# Nanobody replacements against a CTLH domain-containing protein

The target is a CTLH domain-containing protein from *Acrocarpospora corrugata*.

Target sequence: MAQDKAAEMLRNLVSFLRARSWNDSRRILDEHPELLYSAASDMLAIMIQDPQTTAMVYPGLSQAKRDPLLREHLGLLRRCREVGVGRAFAELEGR

Starting nanobody, numbered sequentially along the chain: QVQLQESGGGLVQPGGSLRLSCAASGRTFSTYAMGWFRQAPGKGREFVASIDWDGTDTDYTDSVKGRFTISRDNAKNTMYLQMNNLKPEDTATYYCARKKPGYKGFFVDSMEHWGQGTQVTVSS

In silico complex, binder last:
Amino acid sequence: MAQDKAAEMLRNLVSFLRARSWNDSRRILDEHPELLYSAASDMLAIMIQDPQTTAMVYPGLSQAKRDPLLREHLGLLRRCREVGVGRAFAELEGR
Amino acid sequence: QVQLQESGGGLVQPGGSLRLSCAASGRTFSTYAMGWFRQAPGKGREFVASIDWDGTDTDYTDSVKGRFTISRDNAKNTMYLQMNNLKPEDTATYYCARKKPGYKGFFVDSMEHWGQGTQVTVSS
Repeated sequence: MAQDKAAEMLRNLVSFLRARSWNDSRRILDEHPELLYSAASDMLAIMIQDPQTTAMVYPGLSQAKRDPLLREHLGLLRRCREVGVGRAFAELEGR
Repeated sequence: QVQLQESGGGLVQPGGSLRLSCAASGRTFSTYAMGWFRQAPGKGREFVASIDWDGTDTDYTDSVKGRFTISRDNAKNTMYLQMNNLKPEDTATYYCARKKPGYKGFFVDSMEHWGQGTQVTVSS
């Protein structure tokens, strides 16, 4: 029961990270709003410190490419809590 | 509707310099992030450098950091790649492309409107 819920959150977080577009990541966030809670961003912050785990999220990317992308997602989740989902995602335009 | 055309490639000795240009036709160069990619014989297309819409955020693959500089002139609808201290491993066809709006990262499948490419050959 507790392991199933943790595994479900991890799967949703990984889906959020692996989506090819920010629009798709926003849809995942809208469907799974628990990803906005500190537990999800704390989990991502811990994952970033473990290269073996991050290699499973982005197979085929070097550590040097994985780290900036993962930190961008972490920053985005934190920004969403500061300014709201709509503003945080709008700030990504032209990047 | 949007077309990109690279120019400025050529044959150069190791340690030499080249400046590549990517000229855009069409309306909307100035609102898009852009990238340079390269493809060596027998290899896939790989990321070289990226630049955001106003030129303030740039990134480079590790092997070119300190040697290559990406820039843009939105008034001329042109992006540039200044390549200094060229090495034989820089030999490739260089392509420019526009990032698809809303896509993450500068991966080949996140880019659109690829130019035809310009050949850079670094040989003694």

All structures and binding effects here, however plausible, are computed predictions rather than measurements.

## Round 1: Asp109 to Leu

Replacing the binder's Asp109 with Leu should weaken binding. Asp109, in CDR3, forms a salt bridge with target Arg20, whereas Leu makes no lasting contact. Losing the charge pair is the likely cost, and Asp stays.

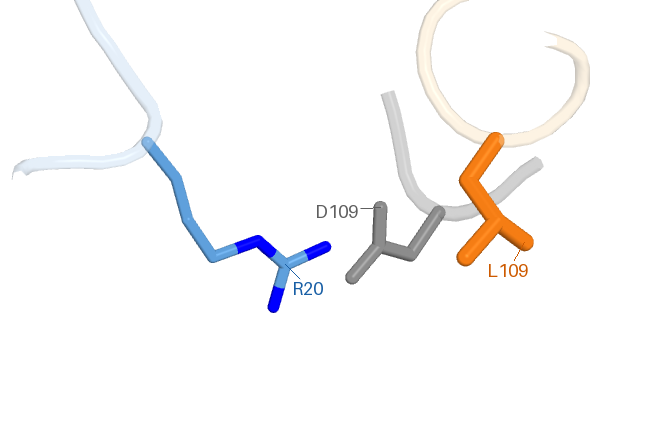
Asp109 to Leu beside target Arg20, with the old side chain gray, the new one orange and target residues blue. Dashes in these pictures mark polar contacts in a single prediction; the description keeps to bonds found in a majority of the models.

## Round 2: Tyr103 to Phe and Phe107 to Arg

Predicted binding worsens with Tyr103 to Phe and Phe107 to Arg, both in CDR3. Originally, Tyr103 grazes target Arg20, Ser21 and Trp22, while Phe107 rests against target Leu61 and Leu69. The variant has no reliable pose. A charge may suit those leucines poorly, but the two effects cannot be separated, and neither replacement is kept.

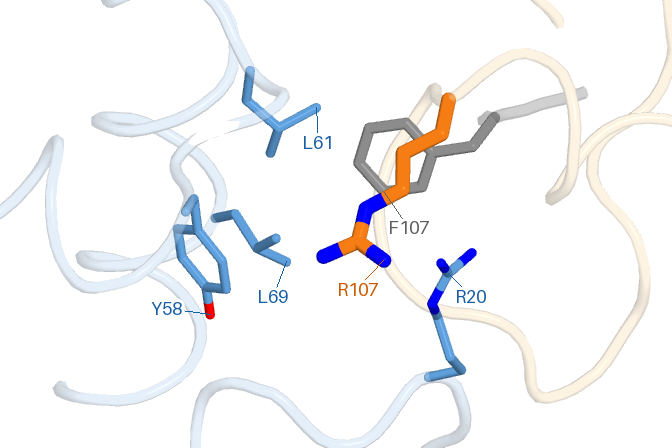
Phe107 to Arg with target Arg20, Tyr58, Leu61 and Leu69.

## Round 3: Met111 to Leu

The binder with Met111 to Leu is predicted to underperform the best design so far. This CDR3 methionine has no stable target contact, and the variant cannot be placed with confidence. Contacts do not explain the decline, and Met stays.

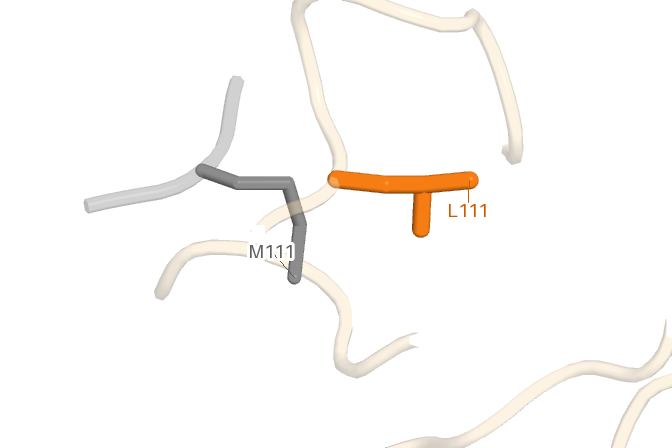
Met111 to Leu, with no target residue close enough to draw.

## Round 4: Met111 to Leu and Glu112 to Asp

With Met111 to Leu and Glu112 to Asp in place, the modelled binder plausibly binds worse. Neither CDR3 position holds the target before or after. Elsewhere, binder Phe107 trades target Leu69 for Arg20, Ala33 leaves target Arg95, and Trp53 loses its backbone hydrogen bond to target Gly94. The effect seems indirect, perhaps through loop shape, and both replacements are dropped.

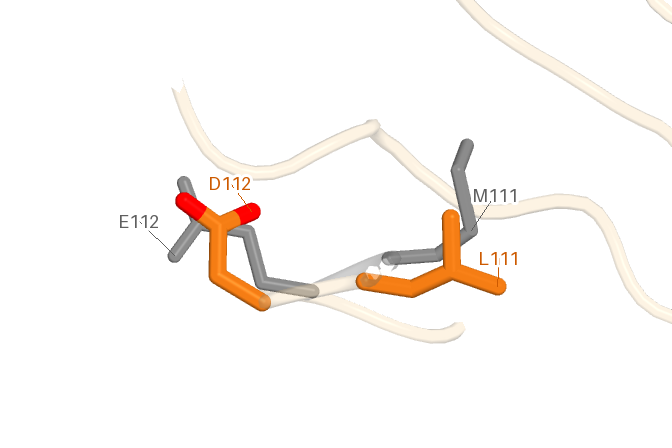
Met111 to Leu and Glu112 to Asp, with no target residue within drawing range.

## Round 5: Gly102 to Leu

Predicted affinity with Gly102 to Leu improves on the best design so far. This CDR3 glycine makes a backbone-to-backbone hydrogen bond with target Trp22. Leu keeps it and adds packing against target Leu92 and Glu93. The gain probably comes from covering nonpolar surface that glycine, lacking a side chain, cannot reach. Leu102 is carried forward.

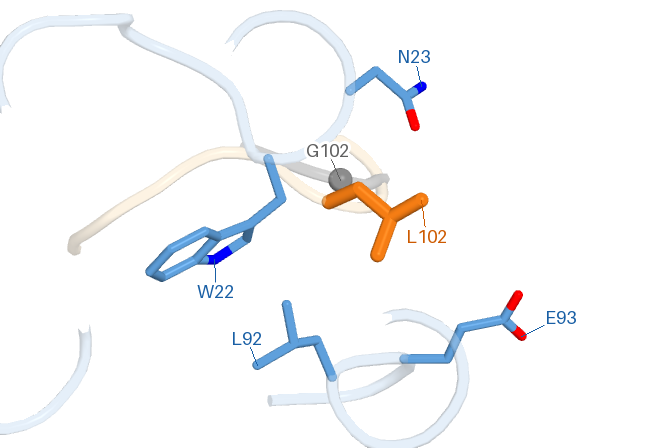
Gly102 to Leu with target Trp22, Asn23, Leu92 and Glu93.

## Round 6: Tyr103 to Gln

With Tyr103 to Gln in place, the binder is expected to fall behind the best design so far. In that design, the Tyr ring lies against target Arg20 and Ser21. Gln only brushes these residues and Trp22, suggesting that a broad ring covers this loop better than a flexible amide. Tyr stays.

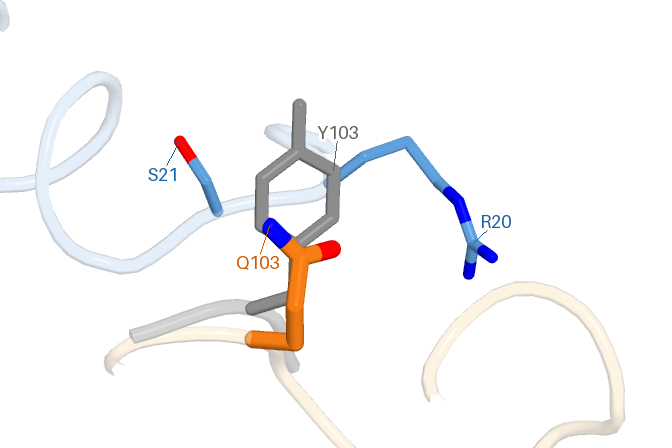
Tyr103 to Gln beside target Arg20 and Ser21.

## Round 7: Tyr103 to Asn and Lys104 to Trp

Adding Tyr103 to Asn and Lys104 to Trp should make binding weaker. Lys104, in CDR3, hydrogen-bonds to the backbone of target Phe16, Ala19 and Arg20, and to Ser25 and His73, while packing along Ala19 through Trp22 and His73.

The variant adopts a different pose. Trp104 lies against target Arg18 and Tyr58 and bonds to the Arg18 backbone. Asn103 keeps Tyr's packing partners, adds target Ala19, and hydrogen-bonds to Ser25 and the backbone of Ala19, Ser21 and Trp22. These contacts apparently fail to make up for the lysine's network, though neither replacement is isolated. Both are dropped.

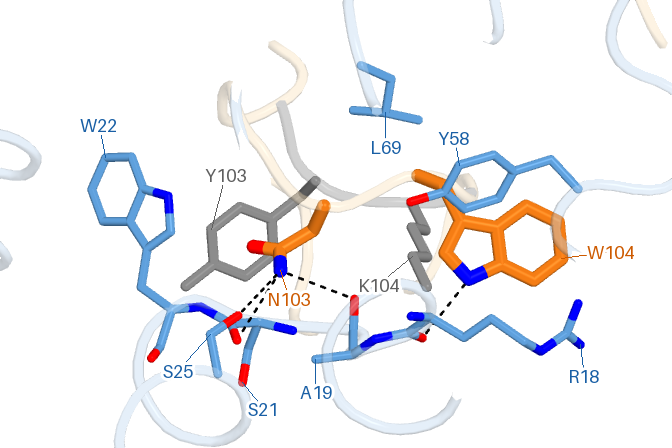
Tyr103 to Asn and Lys104 to Trp, with the old binder overlaid on the new pose, near target Arg18, Ala19, Ser21, Trp22, Ser25, Tyr58 and Leu69.

## Round 8: Ala33 to Glu

Modelled binding worsens sharply with Ala33 to Glu. This CDR1 alanine sits against target Arg95, but Glu forms no lasting contact despite its complementary charge. The pose shifts: binder Asp52 loses Arg95 and Trp53 loses target Gly94, while Asp59 and Phe107 pick up target Lys65 and Arg20, respectively. There may be room here for only a small side chain, and Ala stays.

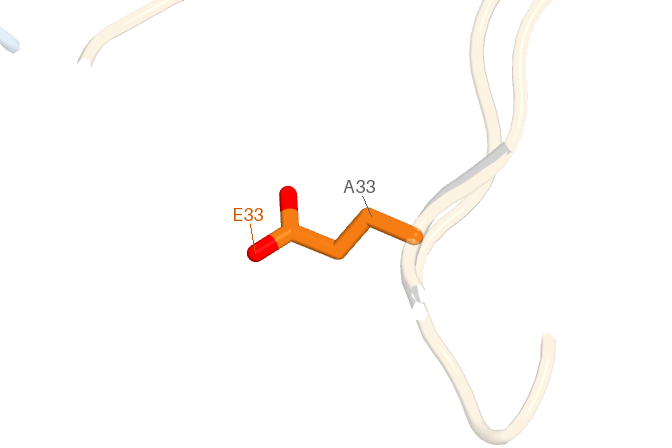
Ala33 to Glu, with the old binder overlaid on the new pose and no target residue near enough to show.

## Round 9: Asp109 to Tyr

The binder with Asp109 to Tyr is predicted to fall far short of the best design so far. The salt bridge to target Arg20 disappears, and Tyr finds no steady partner. Binder Asp52 also loses target Arg95, and Leu102 loses target Leu92. As with Leu at this position, an uncharged side chain seems a poor substitute for the acid, which stays.

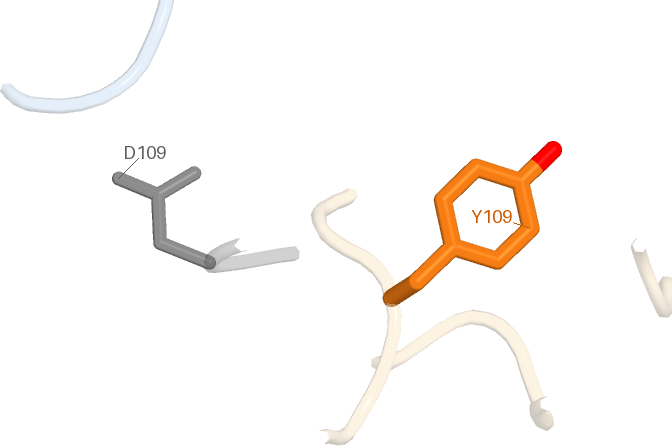
Asp109 to Tyr, with the old binder overlaid on the new pose and no target residue in drawing range.

## Round 10: Trp53 to Lys and Asp57 to Thr

With Trp53 to Lys and Asp57 to Thr in CDR2, the modelled binder plausibly binds better. Lys53 packs against target Gly94 and shares a backbone hydrogen bond with it, just as Trp did. Position 57 makes no stable contact in either form. The contacts do not account for the gain, and neither replacement can be credited alone. Both are carried forward.

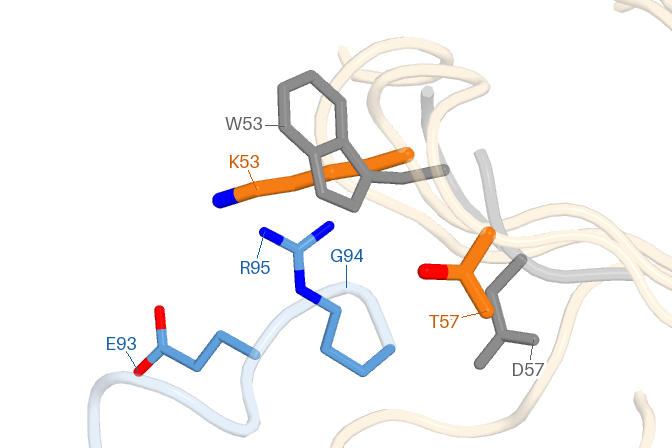
Trp53 to Lys and Asp57 to Thr, with target Glu93, Gly94 and Arg95.

## Round 11: Asp52 to Asn and Leu102 to Ala

Predicted affinity with Asp52 to Asn and Leu102 to Ala drops far below the best design so far. Asp52, in CDR2, packs against target Arg95, whereas Asn only skims Gly94 and Arg95. Ala102 retains the backbone bond to target Trp22. Removing a negative charge beside arginine could hurt, as could shrinking the leucine, and their shares are unknown. Neither replacement is kept.

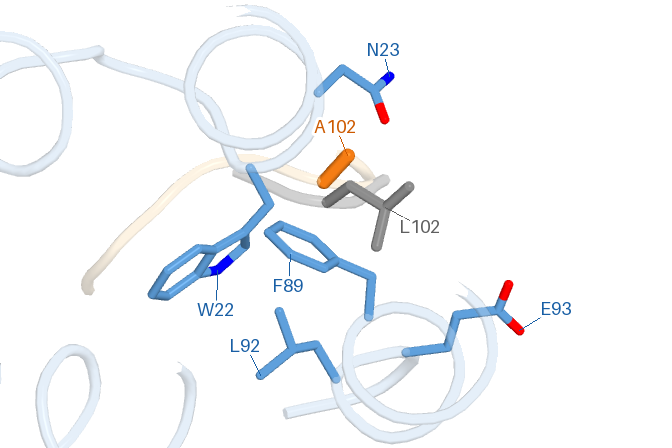
Leu102 to Ala with target Trp22, Asn23, Phe89, Leu92 and Glu93.

## Round 12: Lys99 to Thr

With Lys99 to Thr in place, the binder is expected to trail the best design so far by a wide margin. Lys99, in CDR3, hydrogen-bonds to the backbone of target Arg95, which Thr is probably too short to reach. Binder Ala33 also loses Arg95, and Lys53 loses target Gly94. Tyr103 and Phe107 gain packing on target Arg20, apparently too little to compensate. Lys stays.

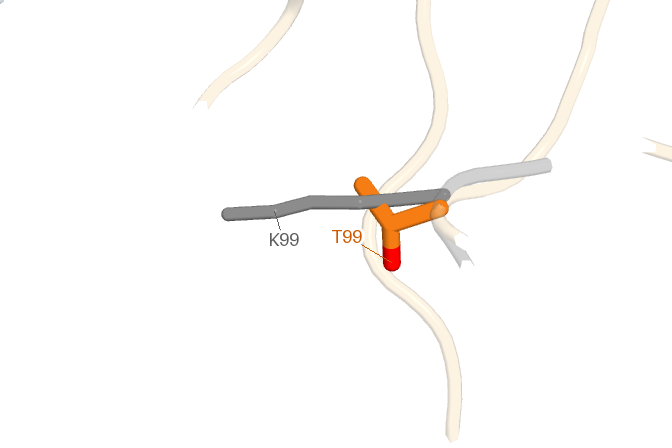
Lys99 to Thr, with the old binder overlaid on the new pose and no target residue close enough to appear.

## Round 13: Tyr32 to Trp and Ser110 to Leu

Adding Tyr32 to Trp and Ser110 to Leu should make binding tighter. Position 32, in CDR1, only grazes target Gly94 with either ring. In CDR3, Ser110 hardly reaches target Arg20, but Leu packs against it. Binder Tyr103 also gains packing on Arg20, while Phe107 loses target Leu69. Covering the arginine's nonpolar stem may help, although a contribution from Trp32 cannot be excluded. Both replacements are carried forward.

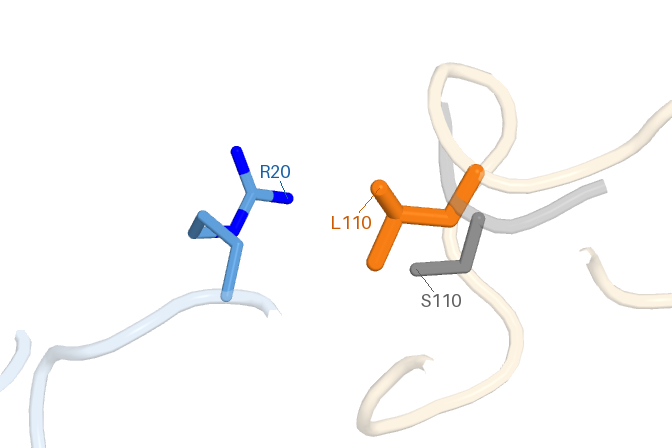
Ser110 to Leu beside target Arg20.

## Round 14: Tyr103 to Arg

Computed binding worsens with Tyr103 to Arg. Tyr rests on target Arg20 and Ser21, while Arg keeps only Ser21. As with Gln, losing the ring's coverage is a likely cause, and here like charges may also repel. Tyr stays.

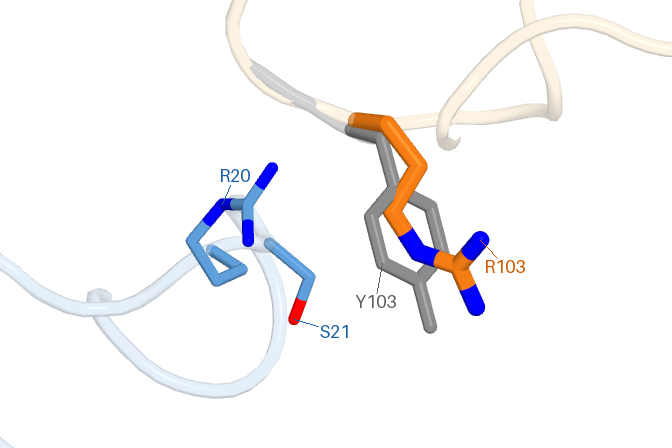
Tyr103 to Arg beside target Arg20 and Ser21.

## Round 15: Lys104 to Arg

The binder with Lys104 to Arg is predicted to do far worse than the best design so far. Lys ties together target Phe16, Ala19 through Trp22, Ser25 and His73, whereas the Arg variant yields no dependable pose. Positive charge alone seems insufficient, and the site may need lysine's slim chain and compact tip. Lys stays.

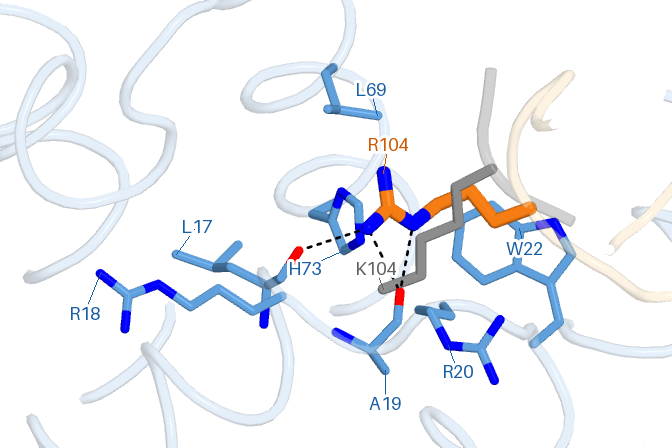
Lys104 to Arg with target Leu17, Arg18, Ala19, Arg20, Trp22, Leu69 and His73.

## Round 16: Lys53 to Asn and Leu102 to Arg

With Lys53 to Asn and Leu102 to Arg in place, the modelled binder plausibly binds worse. Asn53 preserves the contacts with target Gly94 and adds a hydrogen bond to Arg95. Arg102 keeps the backbone bond to target Trp22 but exchanges packing on Leu92 for a salt bridge with Glu93. New polar contacts may not repay lost nonpolar packing, though the two effects are entangled. Both replacements are dropped.

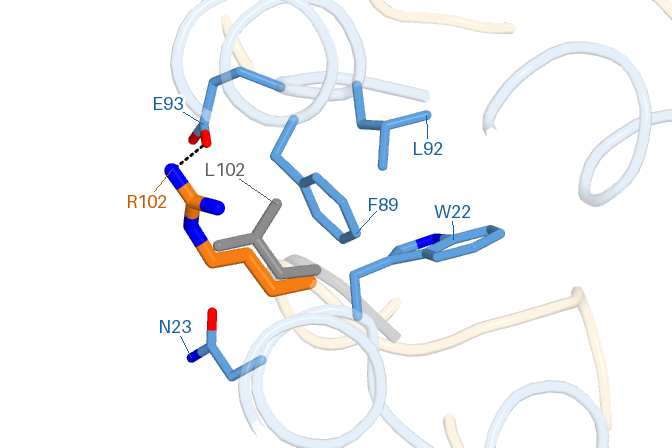
Leu102 to Arg with target Trp22, Asn23, Phe89, Leu92 and Glu93.

## The final design

The best design overall comes from round 13 and carries Tyr32 to Trp, Trp53 to Lys, Asp57 to Thr, Gly102 to Leu and Ser110 to Leu. It is predicted to bind far better than the starting nanobody, with a confidently modelled interface.

Final sequence: QVQLQESGGGLVQPGGSLRLSCAASGRTFSTWAMGWFRQAPGKGREFVASIDKDGTTTDYTDSVKGRFTISRDNAKNTMYLQMNNLKPEDTATYYCARKKPLYKGFFVDLMEHWGQGTQVTVSS

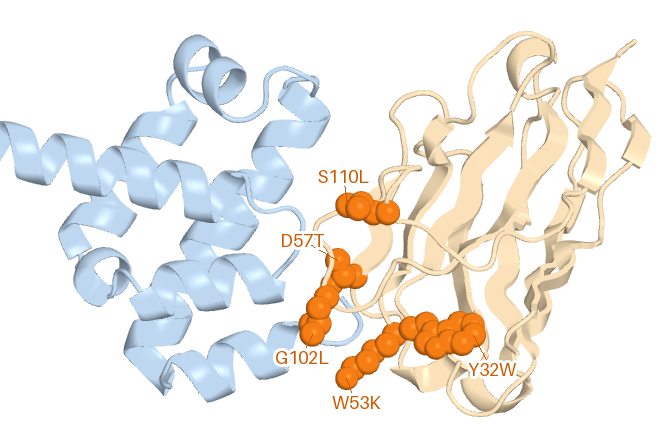
The final complex, with the target pale blue, the binder pale orange and side chains that differ from the start as orange spheres.

## What the predictions favor

At the target loop around Arg20, the predictions favor Lys at binder position 104 for its hydrogen-bond network, an acid at 109 to pair with Arg20, and Tyr at 103 to cover Arg20 and Ser21. Leu110 adds packing there, though it was tested only alongside Trp32. Nearby, Leu102 combines a backbone bond to target Trp22 with nonpolar contact to Leu92, and aromatic Phe107 rests on target Leu61.

At target Gly94 and Arg95, they favor a small binder residue at 33 and the reach of Lys99. Binder Asp52 and Asp54 both form salt bridges with Arg95 in the final model. Position 53 holds Gly94 through its backbone with Trp, Lys or Asn.

The predictions argue against bulkier residues at binder positions 33 and 104, shortening Lys99, removing the charge at 109, and exchanging Tyr103 for a flexible polar side chain. Even Met111, with no steady target contact, appears best left alone.